# Reading mutations in a minibinder against TWT_721

The starting design, a 64-residue minibinder, lays its first strand alongside a strand of its target, the UPF0336 protein TWT_721 from Tropheryma whipplei, and rests two helices on the neighboring surface.

Target sequence: MTQKVEFPPRHVTEEKLMEFARAVHTQNKIYHSTAAATSSGYPGLVAVPTFGAVWVGQILEYIISSDLNIDYSHIVHGEQHFLYKRPIFAGDILRPILRIKRDRAFGNARQIVLEVTLLSEGSNDDVLVMTITLIVRGKA

Starting binder: GFKISILKVIVELPGQPTLSLTAIAEVGREKLYANFEKVISNKENVEKLEELYQKWLENWRKEN

The predicted pose of the binder on its target:
């Protein structure tokens, strides 16, 4: 059964964008200076392309604490996919929607595929679609 | 049991080639964040991704 879970919207702030950009060691001024970003023709400070990671932690914690009967001691993050519909900018208010796209056994493992869509609050346009693939291995 | 796996991070930017970044990942709940952070904060990975992302941003800006 596909389960759909909505999470509260998050404001994308300049402070958070700059903090993340520093943490991943980017140099381009469009991630670090609003003036540089607007001078380059963007509507505001630009998120680095891996900024979706901010939501991945929240989603993983939700899944681990859920009643999906997951043996989290043998879990691994096998794949992370970021599909952009547009860039993320400071001032965006993004609402996450989680769906379990797949939950199946293969061999002695279980594959769980999560889709997390970030919607622009208000318009409900898709901004970023993330796919998180988790592998839960059986004991030998 | 098996304690090592592969983490693949894929970034898809419409109109650009798809970039795939791969690293060795440790199994276990307590390793989930650390494994992911290592891939996305690796300077070589960031540089590869930056080149493609800038091309995509420039095209997006011209059309919007």
């Amino acid at each position: 059964m596909t389960q759909k879970v909505e999470f509260p919207p998050r404001h994308v702030t300049e402070e958070k964008l700059m903090e993340f950009a520093r943490a991943v060691h980017t140099q381009n001024k469009i991630y670090h200076s609003t003036a540089a970003a607007t001078s380059s023709g963007y509507p505001g400070l630009v998120a680095v392309p891996t900024f979706g990671a901010v939501w991945v932690g929240q989603i993983l914690e939700y899944i681990i604490s859920s009643d999906l009967n997951i043996d989290y001691s043998h879990i691994v993050h096998g794949e992370q996919h970021f599909l952009y519909k547009r860039p993320i900018f400071a001032g965006d208010i993004l609402r996450p929607i989680l769906r379990i796209k797949r939950d199946r056994a293969f061999g002695n493992a279980r594959q769980i595929v999560l889709e997390v869509t970030l919607l622009s609050e208000g318009s409900n346009d898709d901004v970023l679609v993330m796919t998180i693939t988790l592998i839960v291995r059986g004991k030998a | 049991g098996f304690k090592i796996s592969i983490l693949k991070v894929i970034v898809e930017l419409p109109g650009q080639p798809t970039l795939s970044l791969t690293a060795i990942a440790e199994v276990g709940r307590e390793k989930l964040y650390a494994n992911f952070e290592k891939v996305i904060s690796n300077k070589e990975n960031v540089e590869k991704l930056e080149e493609l992302y800038q091309k995509w941003l420039e095209n997006w800006r011209k059309e919007n």

Every structure and outcome here is computed, and no binding has been measured. Each design mutates the running best, initially the starting binder, and mutations carry forward only where stated.

## E12→T and Y53→A

What happens when both side chains shrink?

The pair is predicted to be probably harmful. Binder T12 keeps glutamate's contacts, while A53 retains target P49 but loses Y31, V48 and a hydrogen bond to A47's backbone. Neither mutation is tested alone.

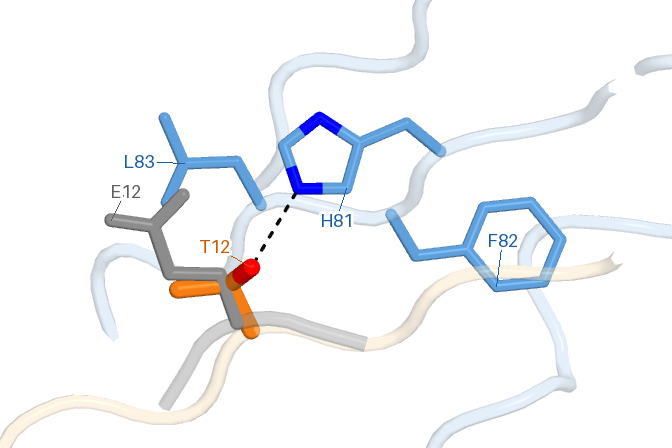
E12→T, with the old side chain gray, the new one orange, and target H81, F82 and L83 blue. Only one of the repeated predictions is pictured each time, with dashes for its possible hydrogen bonds; only those that persist from model to model count as bonds in the text.

## K3→E and Y53→A

How does the same alanine fare beside a charge reversal?

It comes out ahead in the prediction, and this design becomes the running best. Binder E3 grazes target H74 and R137, where lysine had no steady contact. A53 sheds the same contacts as before, so a negative charge near the target's arginine may be what helps.

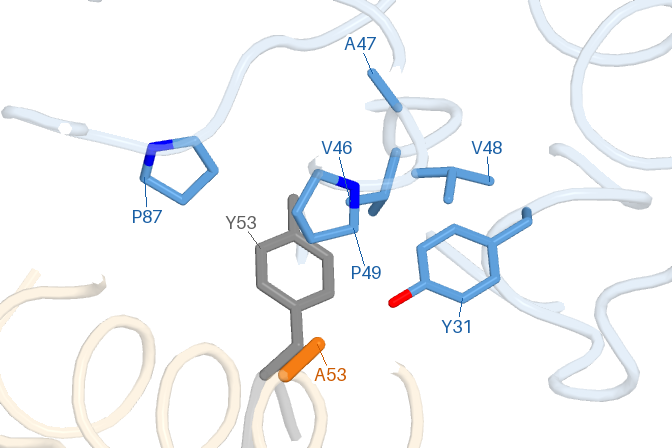
Y53→A near target Y31, V48 and P49.

## I10→E and E50→D

What follows from adding one acid and shortening another?

The design falls far behind in the prediction. Binder E10 keeps its backbone pairing but leaves target E79, perhaps through charge repulsion. Binder D50 trades hydrogen bonds to the backbone of target Q27 and N28 for one to T26.

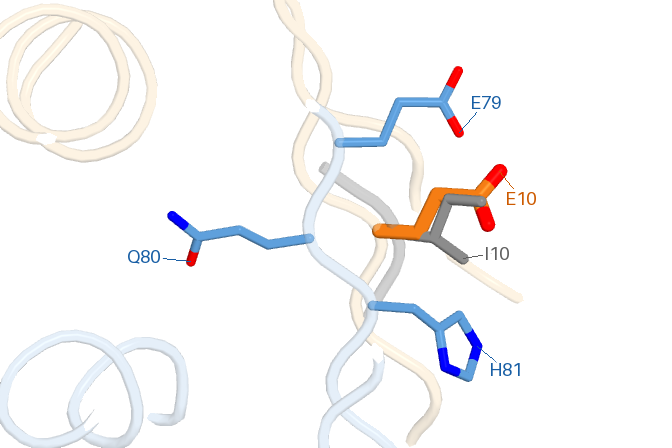
I10→E beside target E79, Q80 and H81.

## E3→Y and P14→Y

Do tyrosines suit these loops?

Together they are predicted to be very harmful. Binder Y3 hydrogen-bonds to target H74 and R137, and binder Y14 pairs with target Y84's backbone. These gains do not explain the result, though binder L7's loss of target H77 and E79 suggests a disturbed strand.

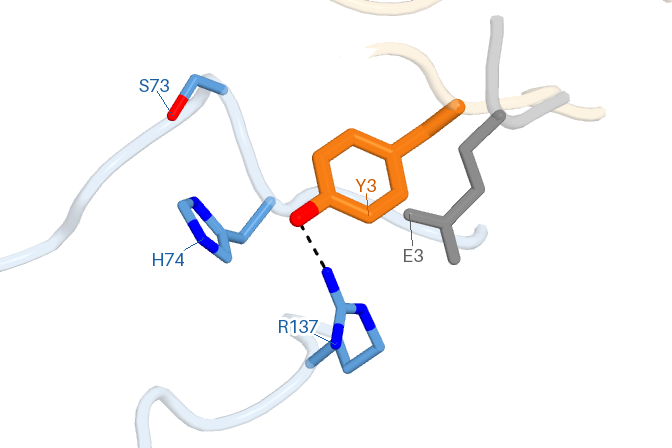
E3→Y beside target S73, H74 and R137.

## E12→T and R61→K

What does threonine do when paired with lysine?

The combination is predicted to be neutral. Binder T12 preserves the hydrogen bond to target H81, and binder K61 preserves the one to target S40's backbone.

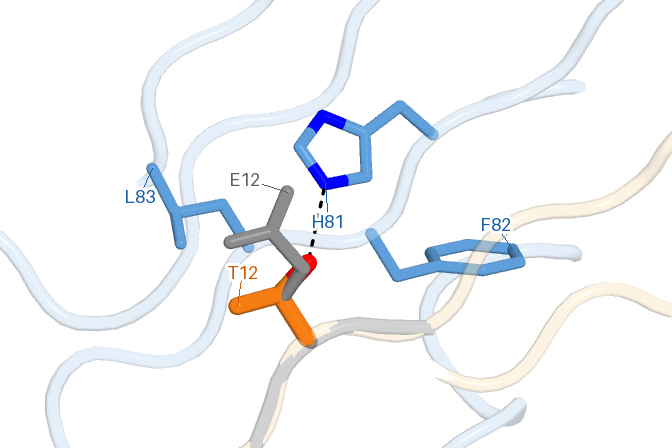
E12→T with target H81, F82 and L83.

## F36→L and E37→M

How does the first helix take these replacements?

They are predicted to be beneficial, and both join the running best. Binder L36 gives up target F82 but stays against A53, V56, H77 and Q80. Binder M37 reaches target F20, where glutamate had no steady partner. The added nonpolar contact may help, but the mutations share the credit.

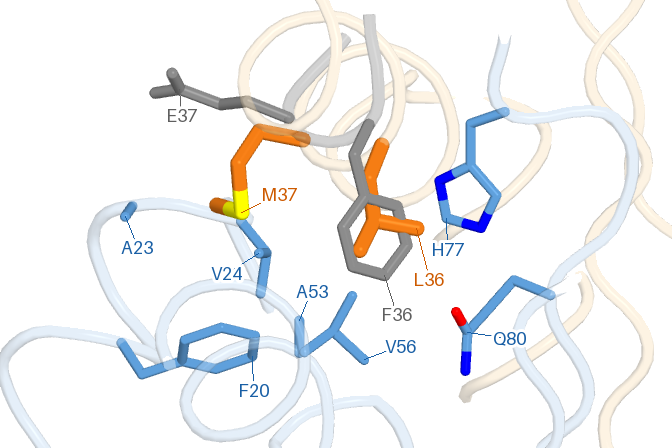
F36→L and E37→M among target F20, A53, V56, H77 and Q80.

## S5→G, E50→D and R61→K

Does trimming these side chains matter?

It is predicted to be harmless, without benefit. Binder G5 lightly meets target V76 and R137. Binder D50 loses its hydrogen bonds to the target backbone, while binder K61 maintains arginine's contacts.

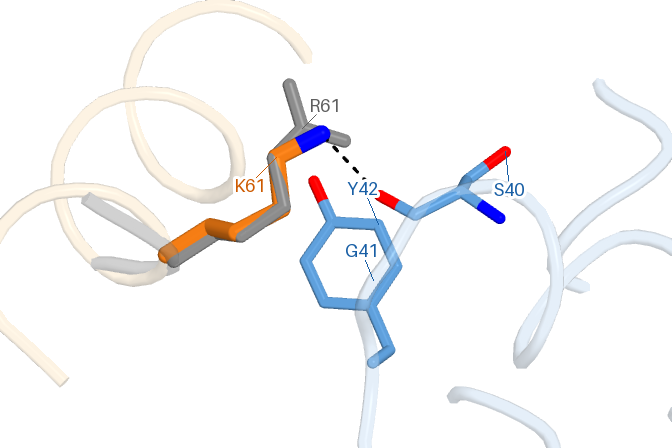
R61→K beside target S40, G41 and Y42.

## K8→I, V9→Y and I10→Y

What about branched and aromatic residues along the strand?

These are predicted to be strongly deleterious. The tyrosines keep their predecessors' partners, but binder I8 loses backbone pairing with target G78, as does binder G28 with target I75. Added bulk may displace the strand.

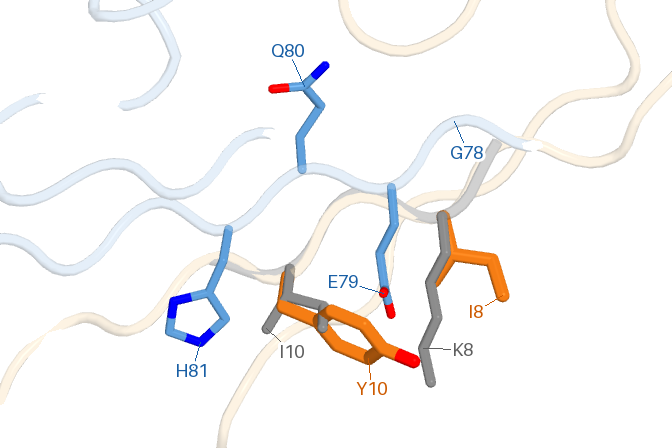
I10→Y and K8→I along target G78 through H81.

## V11→F, S41→M and W56→V

What comes of redistributing bulk?

The design stays about level in the prediction. Binder F11 settles against target T50 and F82, while binder M41 loosens from target V24. Binder V56 only skims target P87, losing P49, Y84 and R86. Gains and losses may cancel.

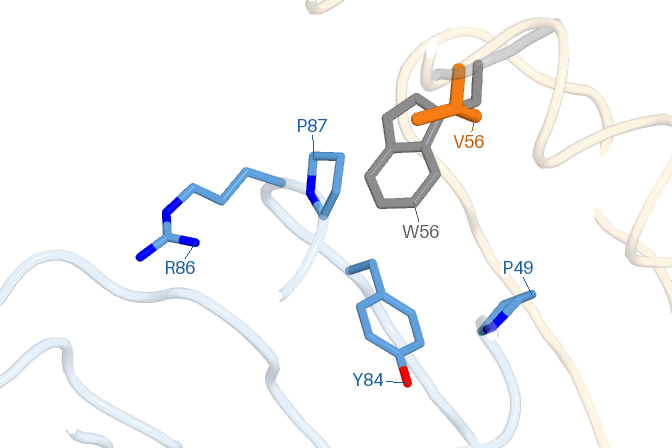
W56→V near target P49, Y84, R86 and P87.

## I4→L and R61→K

How do these conservative swaps compare?

They are predicted to be neutral. Binder L4 only brushes target R137, and binder K61 again does arginine's job.

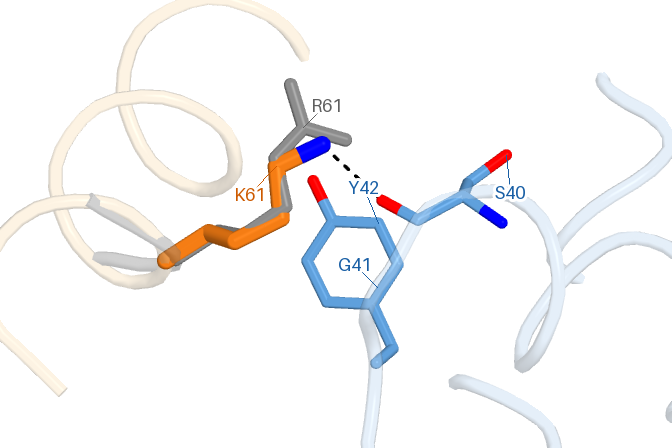
R61→K with target S40, G41 and Y42.

## S5→G, A25→V and R61→K

What if glycine and lysine accompany a second-strand valine?

The design comes out slightly ahead in the prediction and becomes the running best. Binder G5 and V25 both gain faint contact with target V76, binder E3 hydrogen-bonds to target H74, and binder K61 holds its place. The earlier neutral combination points tentatively to valine, but it also included E50→D.

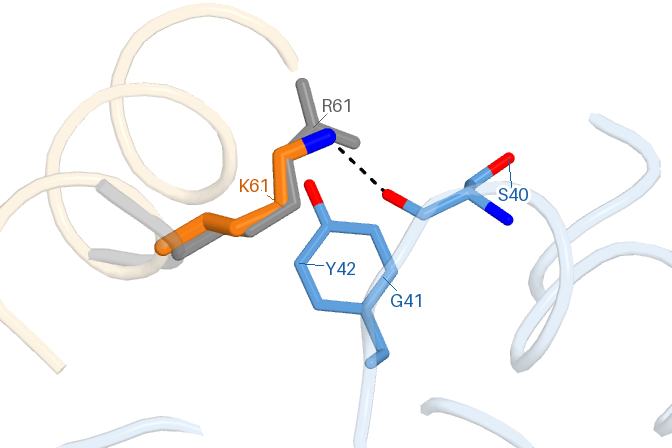
R61→K against target S40, G41 and Y42.

## I4→L and E50→D

How do leucine and aspartate fare together?

The prediction is essentially unchanged. Binder L4 retains a backbone hydrogen bond to target R137. Binder D50 loses its bonds to target Q27 and N28, which again appear dispensable.

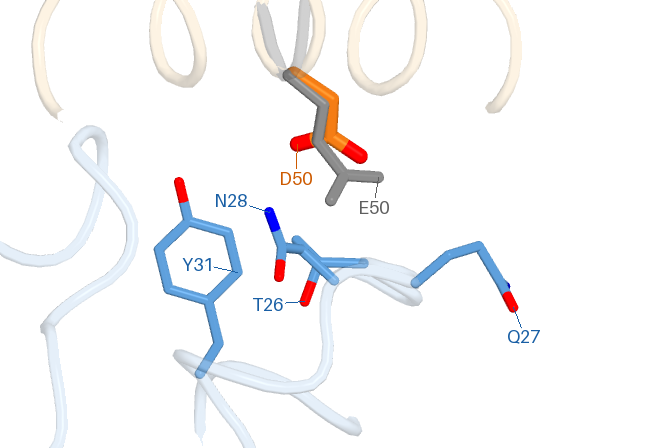
E50→D near target T26, Q27, N28 and Y31.

## V9→N and I40→Y

What happens when polar groups replace aliphatic ones?

The pair is predicted to be very harmful. Binder N9 loses target F82, which binder Y40 now reaches, along with target A53. An amide may suit this nonpolar spot poorly, or tyrosine may crowd it.

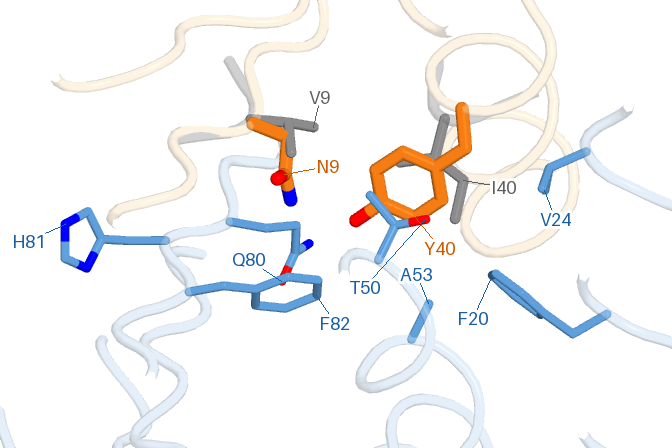
I40→Y and V9→N among target V24, T50, A53, Q80 and F82.

## E58→V and W60→I

Do branched residues suit the second helix's end?

They come out slightly behind in the prediction. Binder position 58 remains peripheral, while I60 keeps target P87 but loses Y42, P43 and F89. Tryptophan's broad ring plausibly covers that patch better.

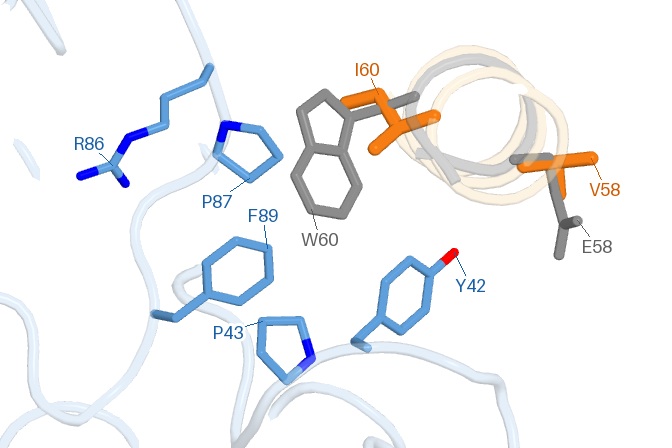
W60→I and E58→V near target Y42, P43, P87 and F89.

## E50→D and W56→Y

What do a shorter acid and a smaller ring change?

They are predicted to be harmless, leaving the running best in place. Binder D50 again loses its hydrogen bonds, and of tryptophan's partners, binder Y56 keeps only target P87. The lost contacts seem nonessential here.

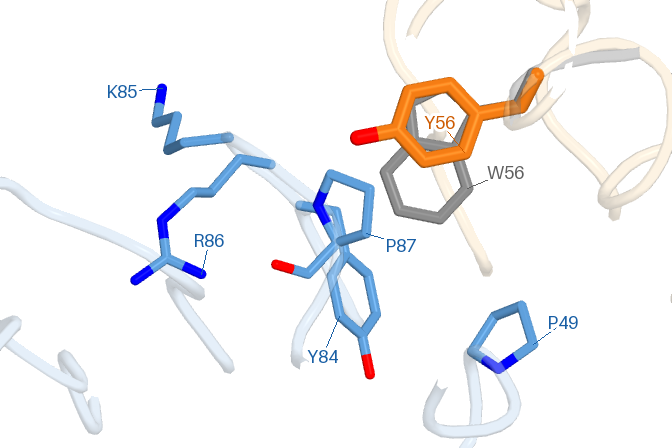
W56→Y near target P49, Y84, R86 and P87.

## L7→N and G28→F

How do a strand amide and a loop aromatic fare?

The design lands far behind in the prediction. Binder N7 gains backbone pairing with target G78 but leaves H77 and E79. Binder F28 loses glycine's backbone bond to target I75, perhaps because the loop needs glycine's flexibility.

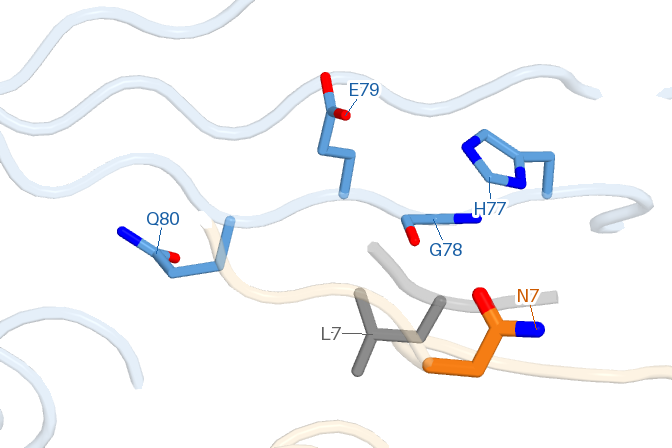
L7→N along target H77 through Q80.

## P14→W and W56→M

What if tryptophan moves from helix to loop?

The move is predicted to be strongly deleterious. Binder W14 pairs with target Y84's backbone and covers K85, R86 and P87, while binder M56 loses target R86. Local contacts explain little, but binder E3 also loses its bonds to target H74 and R137, suggesting a wider shift without proline.

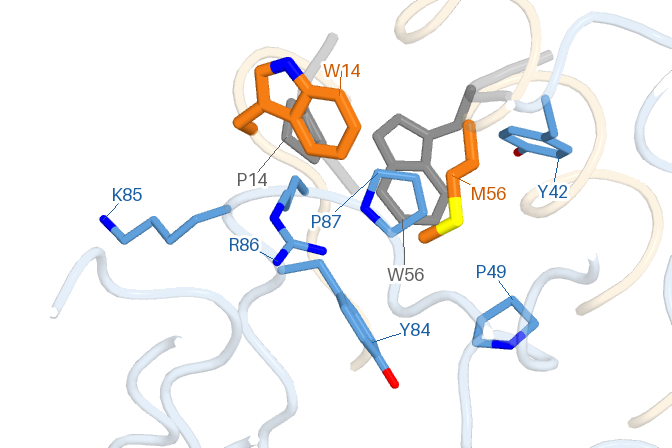
W56→M and P14→W around target P49 and Y84 through P87.

## G28→W and L32→Q

What do tryptophan and glutamine do where the first helix begins?

They are predicted to be harmful. Binder W28 loses the backbone bond to target I75, as phenylalanine did. Binder Q32 keeps target L60 and I75 but loses V76 and H77, plausibly a poorer match for this largely nonpolar surface.

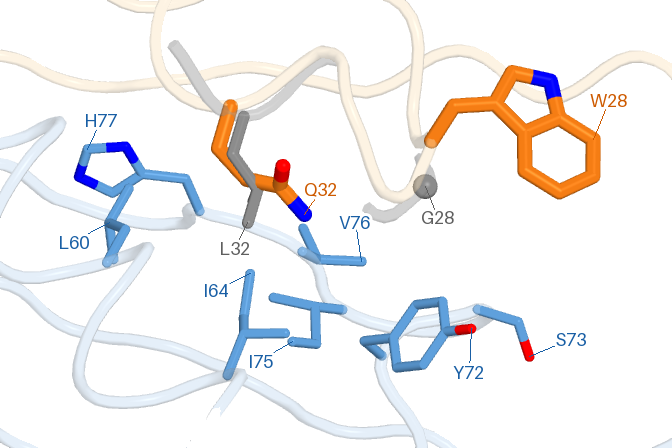
L32→Q and G28→W near target L60, I75, V76 and H77.

## The overall best and what the target wants

The best design carries K3→E, S5→G, A25→V, F36→L, E37→M, Y53→A and R61→K. It comes out far ahead of the start, with a confidently predicted interface.

Final binder: GFEIGILKVIVELPGQPTLSLTAIVEVGREKLYANLMKVISNKENVEKLEELAQKWLENWKKEN

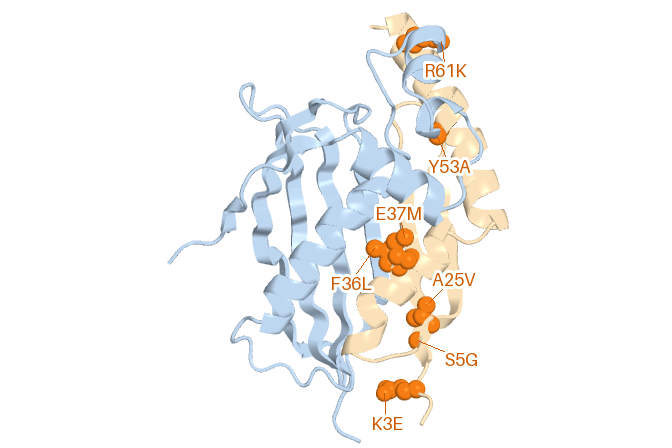
The final complex, with the target pale blue, the binder pale orange and side chains that differ from the start as orange spheres.

The predictions favor a binder strand whose positions 8, 10 and 12 pair with the backbone of target G78, Q80, F82 and Y84, with modest aliphatic side chains at binder 7, 9 and 10. They favor an acid at binder 3 near target H74 and R137, and nonpolar residues at binder 32, 36, 37 and 40, facing target I75, V56, F20 and V24 respectively. Binder W60 appears mildly preferred over the target's aromatic and proline patch, while binder 50, 53, 56 and 61 tolerate smaller residues in some combinations.

The predictions disfavor designs that put aromatics in place of binder P14 or G28, or polar or bulky residues at binder 7, 9, 10, 32 and 40. Because the mutations come in groups, each single-position preference remains an inference.